# Redesigning a minibinder for a GrpB family protein

The target is a GrpB family protein from an unclassified Glutamicibacter, or possibly one domain of it.

Target sequence: MPSEWFDKPGGEPVELYESDPLWPLIAAEWTNRIQSNILPTLARVEHVGSTSIPGLIAKPVLDLQIAVPDLNDEAAYRTGLESLGLVLRQREPDHRFFRPPAGEPRLVHVHVCEQ

Starting binder: SSEKERKEFEEVAAKARKLFDEGTAESQAEALILLIKANRKSKDPEIRRAYAKVFGEYWDRAAQNPDGGSGKKPSYTDFRRAFSERKKALQ

Modelled complex:
């Protein structure tokens, strides 16, 4: 059975905010932190989701997508993401979803997929 | 203007739902793009927020897959590629 964390309550923003010019900058900072903990030449990081759409009102949750060479080699990215305070919440055949644990502000979602 | 935009929202939302429910990567990406375009065209703040709310719900369903699988649900990878390609065309 896939090791899937399932913790929906708490920490997720529910209100929509006007598009914030800081969102792309915060996404770039997360990109740098992720690439410092996962070899940059092995992972491509992209800002996705509502906060990546210029002008779109959105919940202030940054969605980042990481493309890695081998999704099943979790050791290549999982420990690095965990060191940044993210925990694996969902495992699918072609996708891993990470976010902060319950009880912490859940302002970033990280999606890992295969290149 | 407000009543016209509210009626348009209902029509666009129904179209987006039909596209999303078709369950292909392309149709789900198309649904999201339709919502972005309609949001950008709208001048009514409440209607713009309504489009954005529907967009976020569909993004979460496609990207997080909270219900697991269905026979027609696309893979995350296919959805991501289909959406990213169409998002670039908005620029």

Every structure and binding outcome described here is a computer prediction, not a measurement.

## Mutant 1: Y76M

Problem: Binder Y76, in helix 4, nestles against target Q65, H95, H111 and C113, while its backbone hydrogen-bonds to target D94. What happens with methionine?

Solution: The modelled interface deteriorates sharply. M76 loses target Q65 and H111, and neighbouring binder T77 releases target D94. A flexible chain probably cannot replace the broad ring.

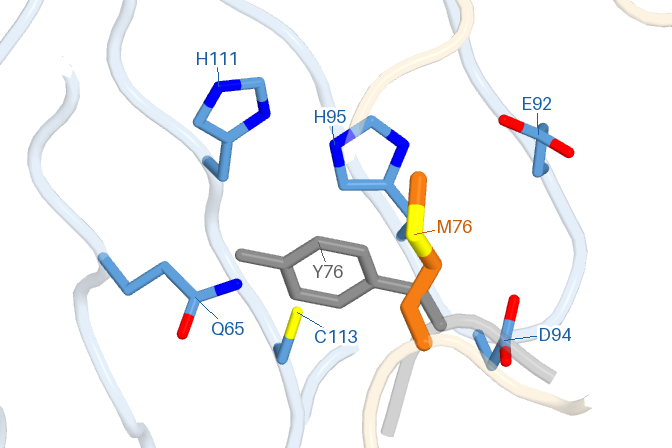
Y76M (old side chain gray, new orange) among target Q65, D94, H95, H111 and C113 (blue). Here and below, any dashes link polar atoms that lie close in one sampled model; only those that persist from model to model count as bonds in the text.

## Mutant 2: Y76L

Problem: How does leucine fare in place of the same tyrosine, beside target H95 and H111?

Solution: It ranks worse than the starting design. L76 also keeps target H95 and C113 but misses Q65 and H111, suggesting that hydrophobicity alone is insufficient.

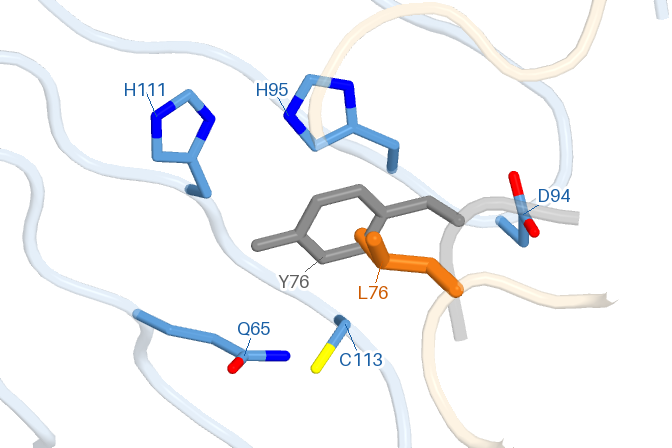
Y76L with target Q65, D94, H95, H111 and C113.

## Mutant 3: R49A

Problem: Binder R49, in helix 3, hydrogen-bonds to the backbone of target L16 and rests against target I57. What does alanine do?

Solution: The mutant ranks far worse. A49 only grazes those residues, and the loss of reach and hydrogen bonding is the likely cause.

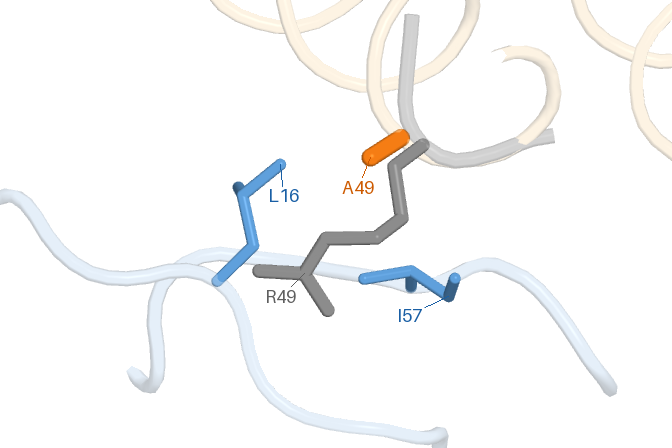
R49A beside target L16 and I57.

## Mutant 4: A63L

Problem: Binder A63, in helix 3, lightly brushes target H95 and H111. How does the larger leucine compare?

Solution: The modelled interface deteriorates. L63 meets target H111 and forms a backbone hydrogen bond to H95, but binder R80 stops leaning on target Q65. The bulk may disturb nearby packing.

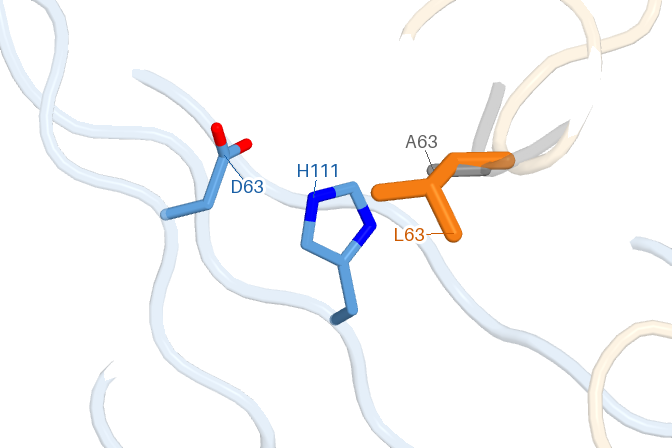
A63L near target D63 and H111.

## Mutant 5: A63S/K73R

Problem: Binder A63 becomes serine, while loop residue K73, which skims target E92, becomes arginine. What follows?

Solution: The modelled interface improves, making this the current lead. S63 still only brushes target H95 and H111, and R73 has no stable partner. The contacts do not explain the gain, and neither swap can be credited alone.

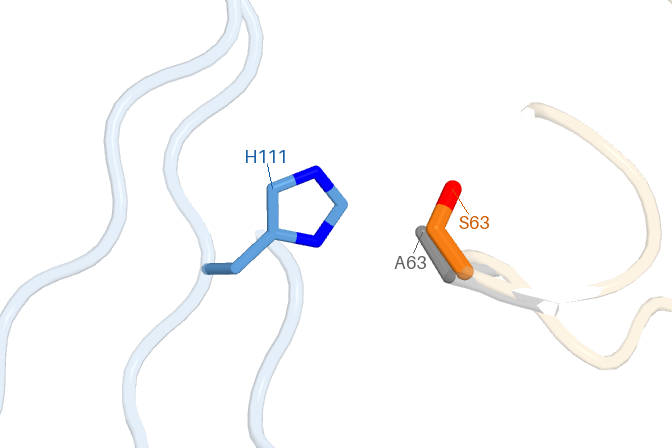
A63S beside target H111.

## Mutant 6: R49Q

Problem: In the current lead, R49 lies against target L16 and I57 and bonds to the L16 backbone. How does glutamine compare?

Solution: It ranks worse. Q49 touches target L16 but loses I57 and the hydrogen bond, perhaps because it is too short.

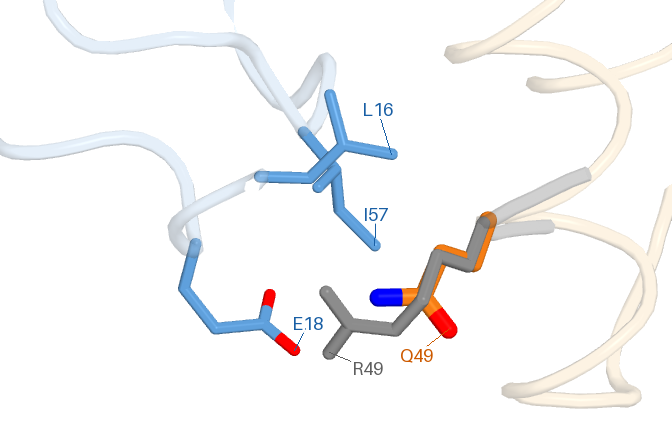
R49Q with target L16, E18 and I57.

## Mutant 7: R49P/P66L/T77S

Problem: Binder R49 changes alongside loop residue P66, which grazes target W5, and T77 in helix 4, which bonds to target D94. What is the combined effect?

Solution: The modelled interface deteriorates. L66 settles against target W5 and S77 keeps the D94 bonds, but P49 loses target L16. Proline may also strain helix 3.

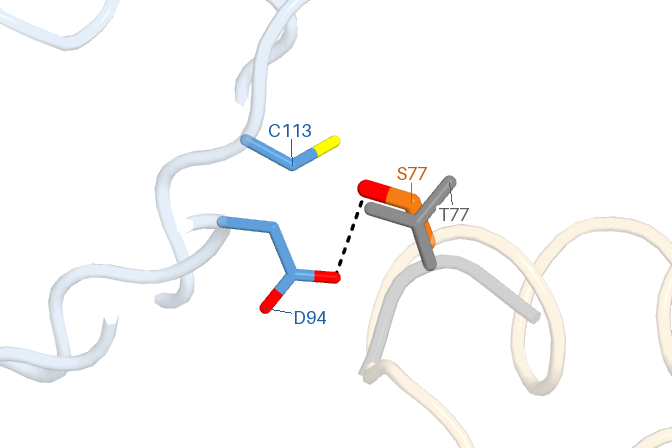
T77S near target D94 and C113.

## Mutant 8: P66F/G68I

Problem: Binder P66 sits near target W5, and the backbone of binder G68 bonds to target S3. How does this loop respond to larger hydrophobic residues?

Solution: The pair ranks worse. F66 reaches target R89, but the bonds from binder positions 68 and 64 to target S3 and Q90 disappear. The loop's shape may depend on proline or glycine.

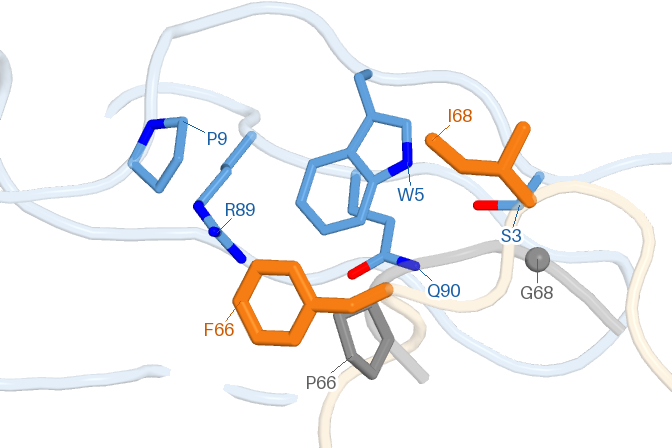
P66F/G68I with target S3, W5, R89 and Q90.

## Mutant 9: N65F/Y76L

Problem: Binder loop residue N65 bonds through its backbone to target Q90, while binder Y76 now also hydrogen-bonds to target Q65. What if both change?

Solution: The modelled interface deteriorates markedly. F65 finds target D63 and H111, but L76 retains only target C113. Since Y76L ranks worse alone, it probably contributes.

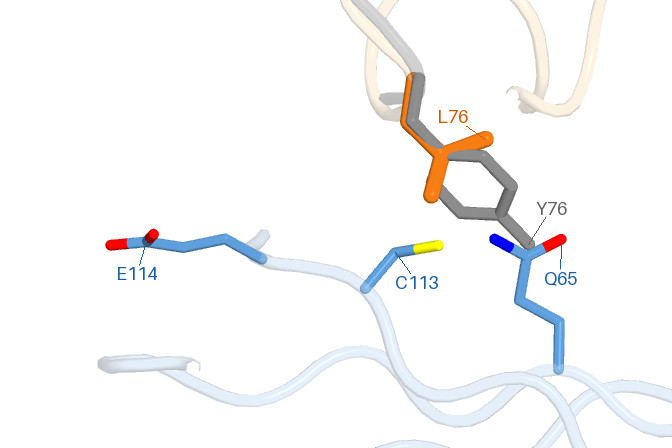
Y76L near target Q65, C113 and E114, with the old binder laid onto the new pose.

## Mutant 10: R49K/Q64F

Problem: Binder Q64, in helix 3, touches target F97 and bonds through its backbone to target Q90. How does phenylalanine fare here, with lysine replacing R49?

Solution: This mutant ranks worse. F64 adds target W5, H109 and H111, while K49 loses target L16. Positive charge alone seems unable to preserve arginine's contacts.

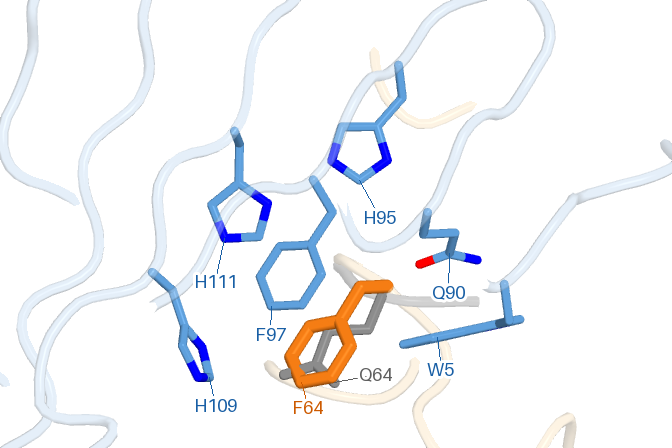
Q64F among target W5, Q90, F97, H109 and H111.

## Mutant 11: G56H/Q64W/N65R

Problem: Binder G56, in helix 3, skims target S50, while binder Q64 and N65 bond to target Q90. What comes of enlarging all three?

Solution: The modelled interface deteriorates. Yet H56 hydrogen-bonds to target S50 and the K59 backbone, W64 spreads across target R89, F97 and H109, and R65 forms a salt bridge with target E92. Crowding might offset these gains, but the contacts give no clear explanation.

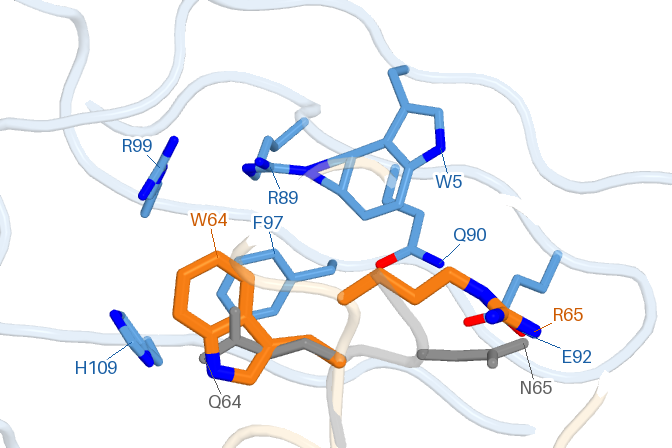
Q64W/N65R with target W5, R89, Q90, E92, F97 and H109.

## Mutant 12: N65S/P66V

Problem: Binder N65 bonds to target Q90, and binder P66 grazes target W5. What do serine and valine change?

Solution: The ranking holds about level, and the current lead stays. S65 adds a hydrogen bond to target S3 while binder Q64 loses its bond to target Q90, possibly an even trade.

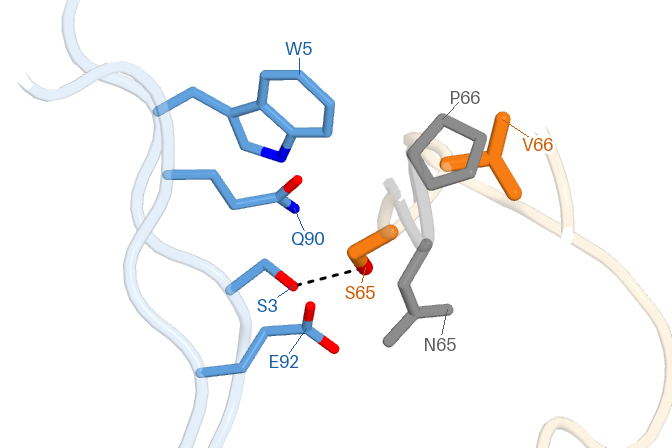
N65S/P66V near target S3, W5, Q90 and E92.

## Mutant 13: Y76N

Problem: Binder Y76 combines a hydrogen bond to target Q65 with packing against target H95, H111 and C113. How does small, polar asparagine do?

Solution: It ranks far worse. N76 keeps only target Q65, the binder shifts, and its S75 and T77 release target D94. The ring apparently helps seat this whole segment.

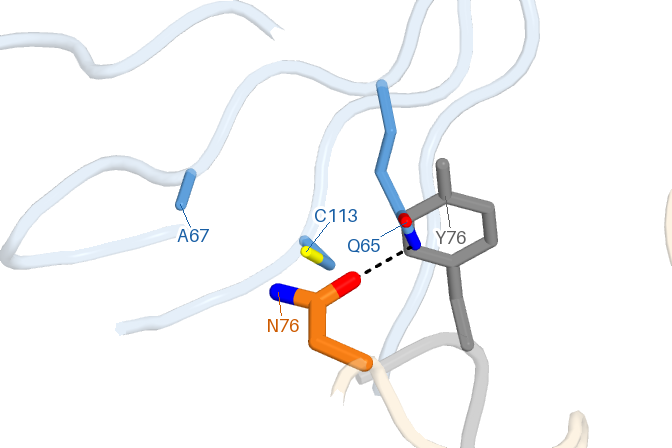
Y76N near target Q65, A67 and C113, with the old binder laid onto the new pose.

## Mutant 14: S75D

Problem: Binder S75, in the loop before helix 4, hydrogen-bonds to target D94. What does aspartate bring?

Solution: The modelled interface deteriorates. D75 puts a negative charge beside target D94, and both binder positions 75 and 77 lose side-chain bonds to it. Repulsion is the likely reason.

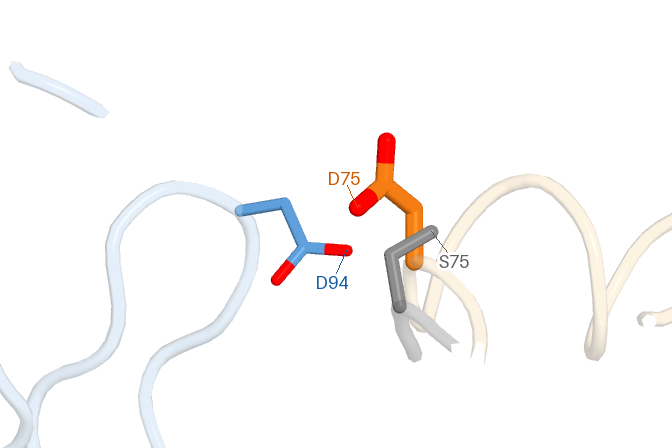
S75D beside target D94.

## Mutant 15: Q64D/K87M

Problem: Binder Q64 contacts target Q90 and F97, while binder K87, in helix 4, hydrogen-bonds to target S52. What follows from swapping both?

Solution: The modelled interface rates about the same, so neither swap is kept. D64 retains target F97 but not Q90, and M87 has no lasting contact. The lost bonds may matter little.

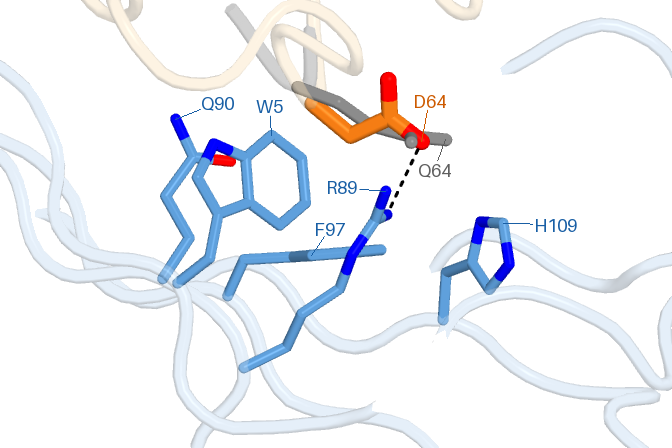
Q64D among target W5, R89, Q90, F97 and H109.

## Mutant 16: S63E/Y76K

Problem: Binder S63 brushes target H95 and H111, and binder Y76 lies against both. What happens when each position takes a charge?

Solution: The result ranks worse. In a shifted pose, K76 forms a salt bridge with target E92 and keeps H95 but loses Q65, D94, H111 and C113. The bridge probably cannot compensate, although S63E may contribute too.

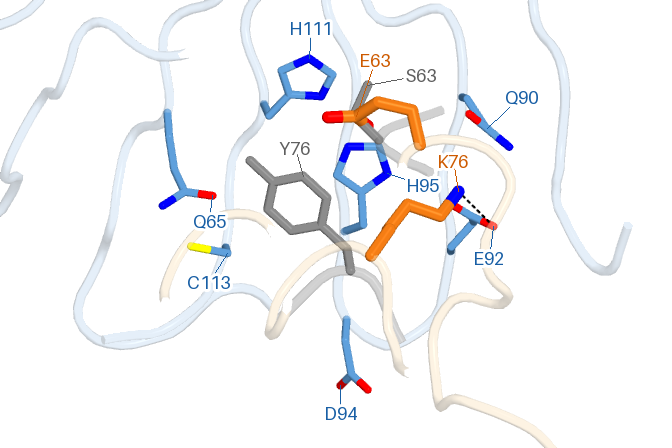
S63E/Y76K with target Q65, E92, D94, H95, H111 and C113.

## Mutant 17: R48F/F55Y/K87E

Problem: In binder helix 3, R48 bonds to the target G55 backbone and F55 covers target S50, I53 and L56. Binder K87 bonds to target S52. How does swapping all three play out?

Solution: The mutant ranks far worse. The prediction cannot place the binder reliably, so new contacts cannot be read and no single swap can be blamed.

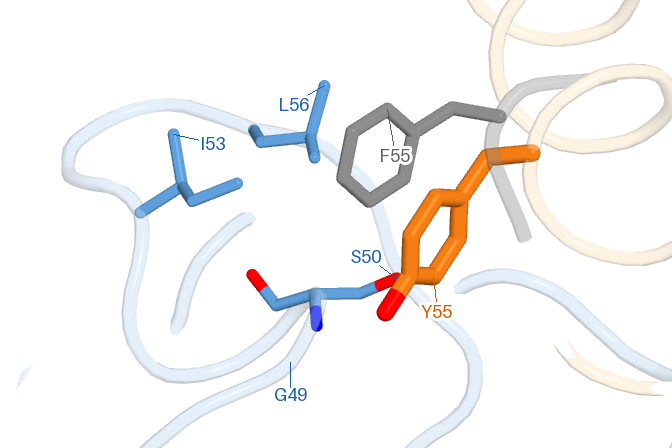
F55Y near target G49, S50, I53 and L56, with the mutant laid onto the earlier design's pose.

## Mutant 18: R40Y

Problem: Binder R40, in helix 2, makes glancing contact with target I53 and P54. What does tyrosine do?

Solution: The modelled interface improves, and R40Y joins the current lead. Y40 hydrogen-bonds to the target P54 backbone, while binder K53 and K87 gain contact with target L16 and I53, respectively. Tyrosine may help settle this edge.

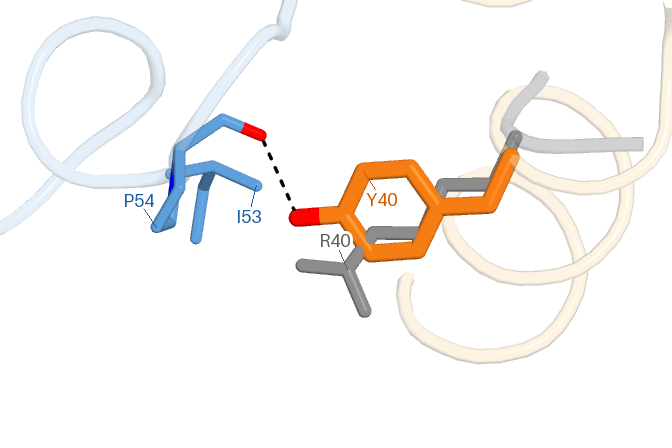
R40Y beside target I53 and P54.

## Mutant 19: N39D/S42T/A52G

Problem: Binder N39, in helix 2, touches target L56, and binder A52, in helix 3, touches target L56 and I57. Binder loop residue S42 has no regular partner. What do these swaps yield?

Solution: The mutant ranks better and becomes the current lead. D39 keeps target L56, T42 stays unengaged, and G52 only skims its old partners, while binder R48 bonds to the target G55 backbone. Glycine might make room for that target loop, but no swap is tested alone.

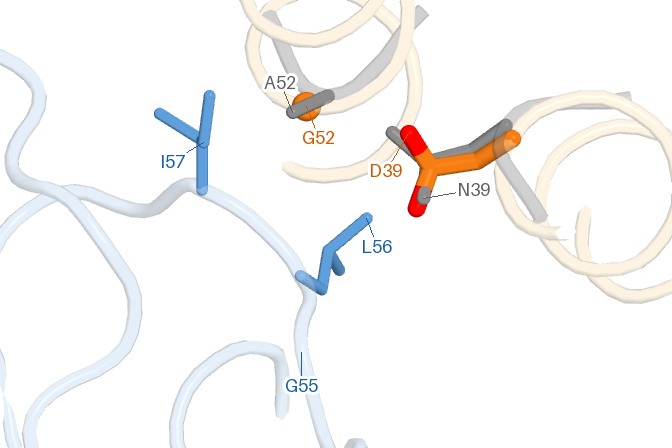
N39D/A52G with target G55, L56 and I57.

## The final design: N39D/R40Y/S42T/A52G/A63S/K73R

Mutant 19 is the best overall. It ranks far better than the start and has a confidently predicted interface.

Final sequence: SSEKERKEFEEVAAKARKLFDEGTAESQAEALILLIKADYKTKDPEIRRAYGKVFGEYWDRASQNPDGGSGKRPSYTDFRRAFSERKKALQ

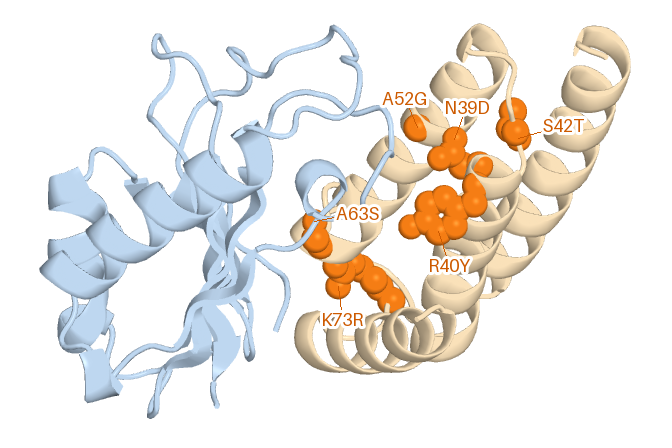
The final complex, with the target pale blue, the binder pale orange and changed side chains as orange spheres.

## What this target wants from a binder

The predictions favor tyrosine at binder position 76, with its ring against target Q65, H95, H111 and C113. Small hydroxyl side chains at 75 and 77 suit target D94, and arginine at 49 reaches the target L16 backbone. Binder F55, W59 and R80 also carry the final interface, the aromatics covering the target's V48 to L56 stretch and R80 pairing with target E46, though none is swapped alone.

Tyrosine is favored at binder position 40, although its hydrogen bond is not among the final contacts. A63S/K73R and N39D/S42T/A52G are favored as sets, and R73 ends up in a salt bridge with target E92.

The models argue against removing the ring at binder position 76, shortening 49, or placing a negative charge at 75 or leucine at 63. Combinations that add bulk across binder positions 64 to 68 also rank worse, even when they create new contacts.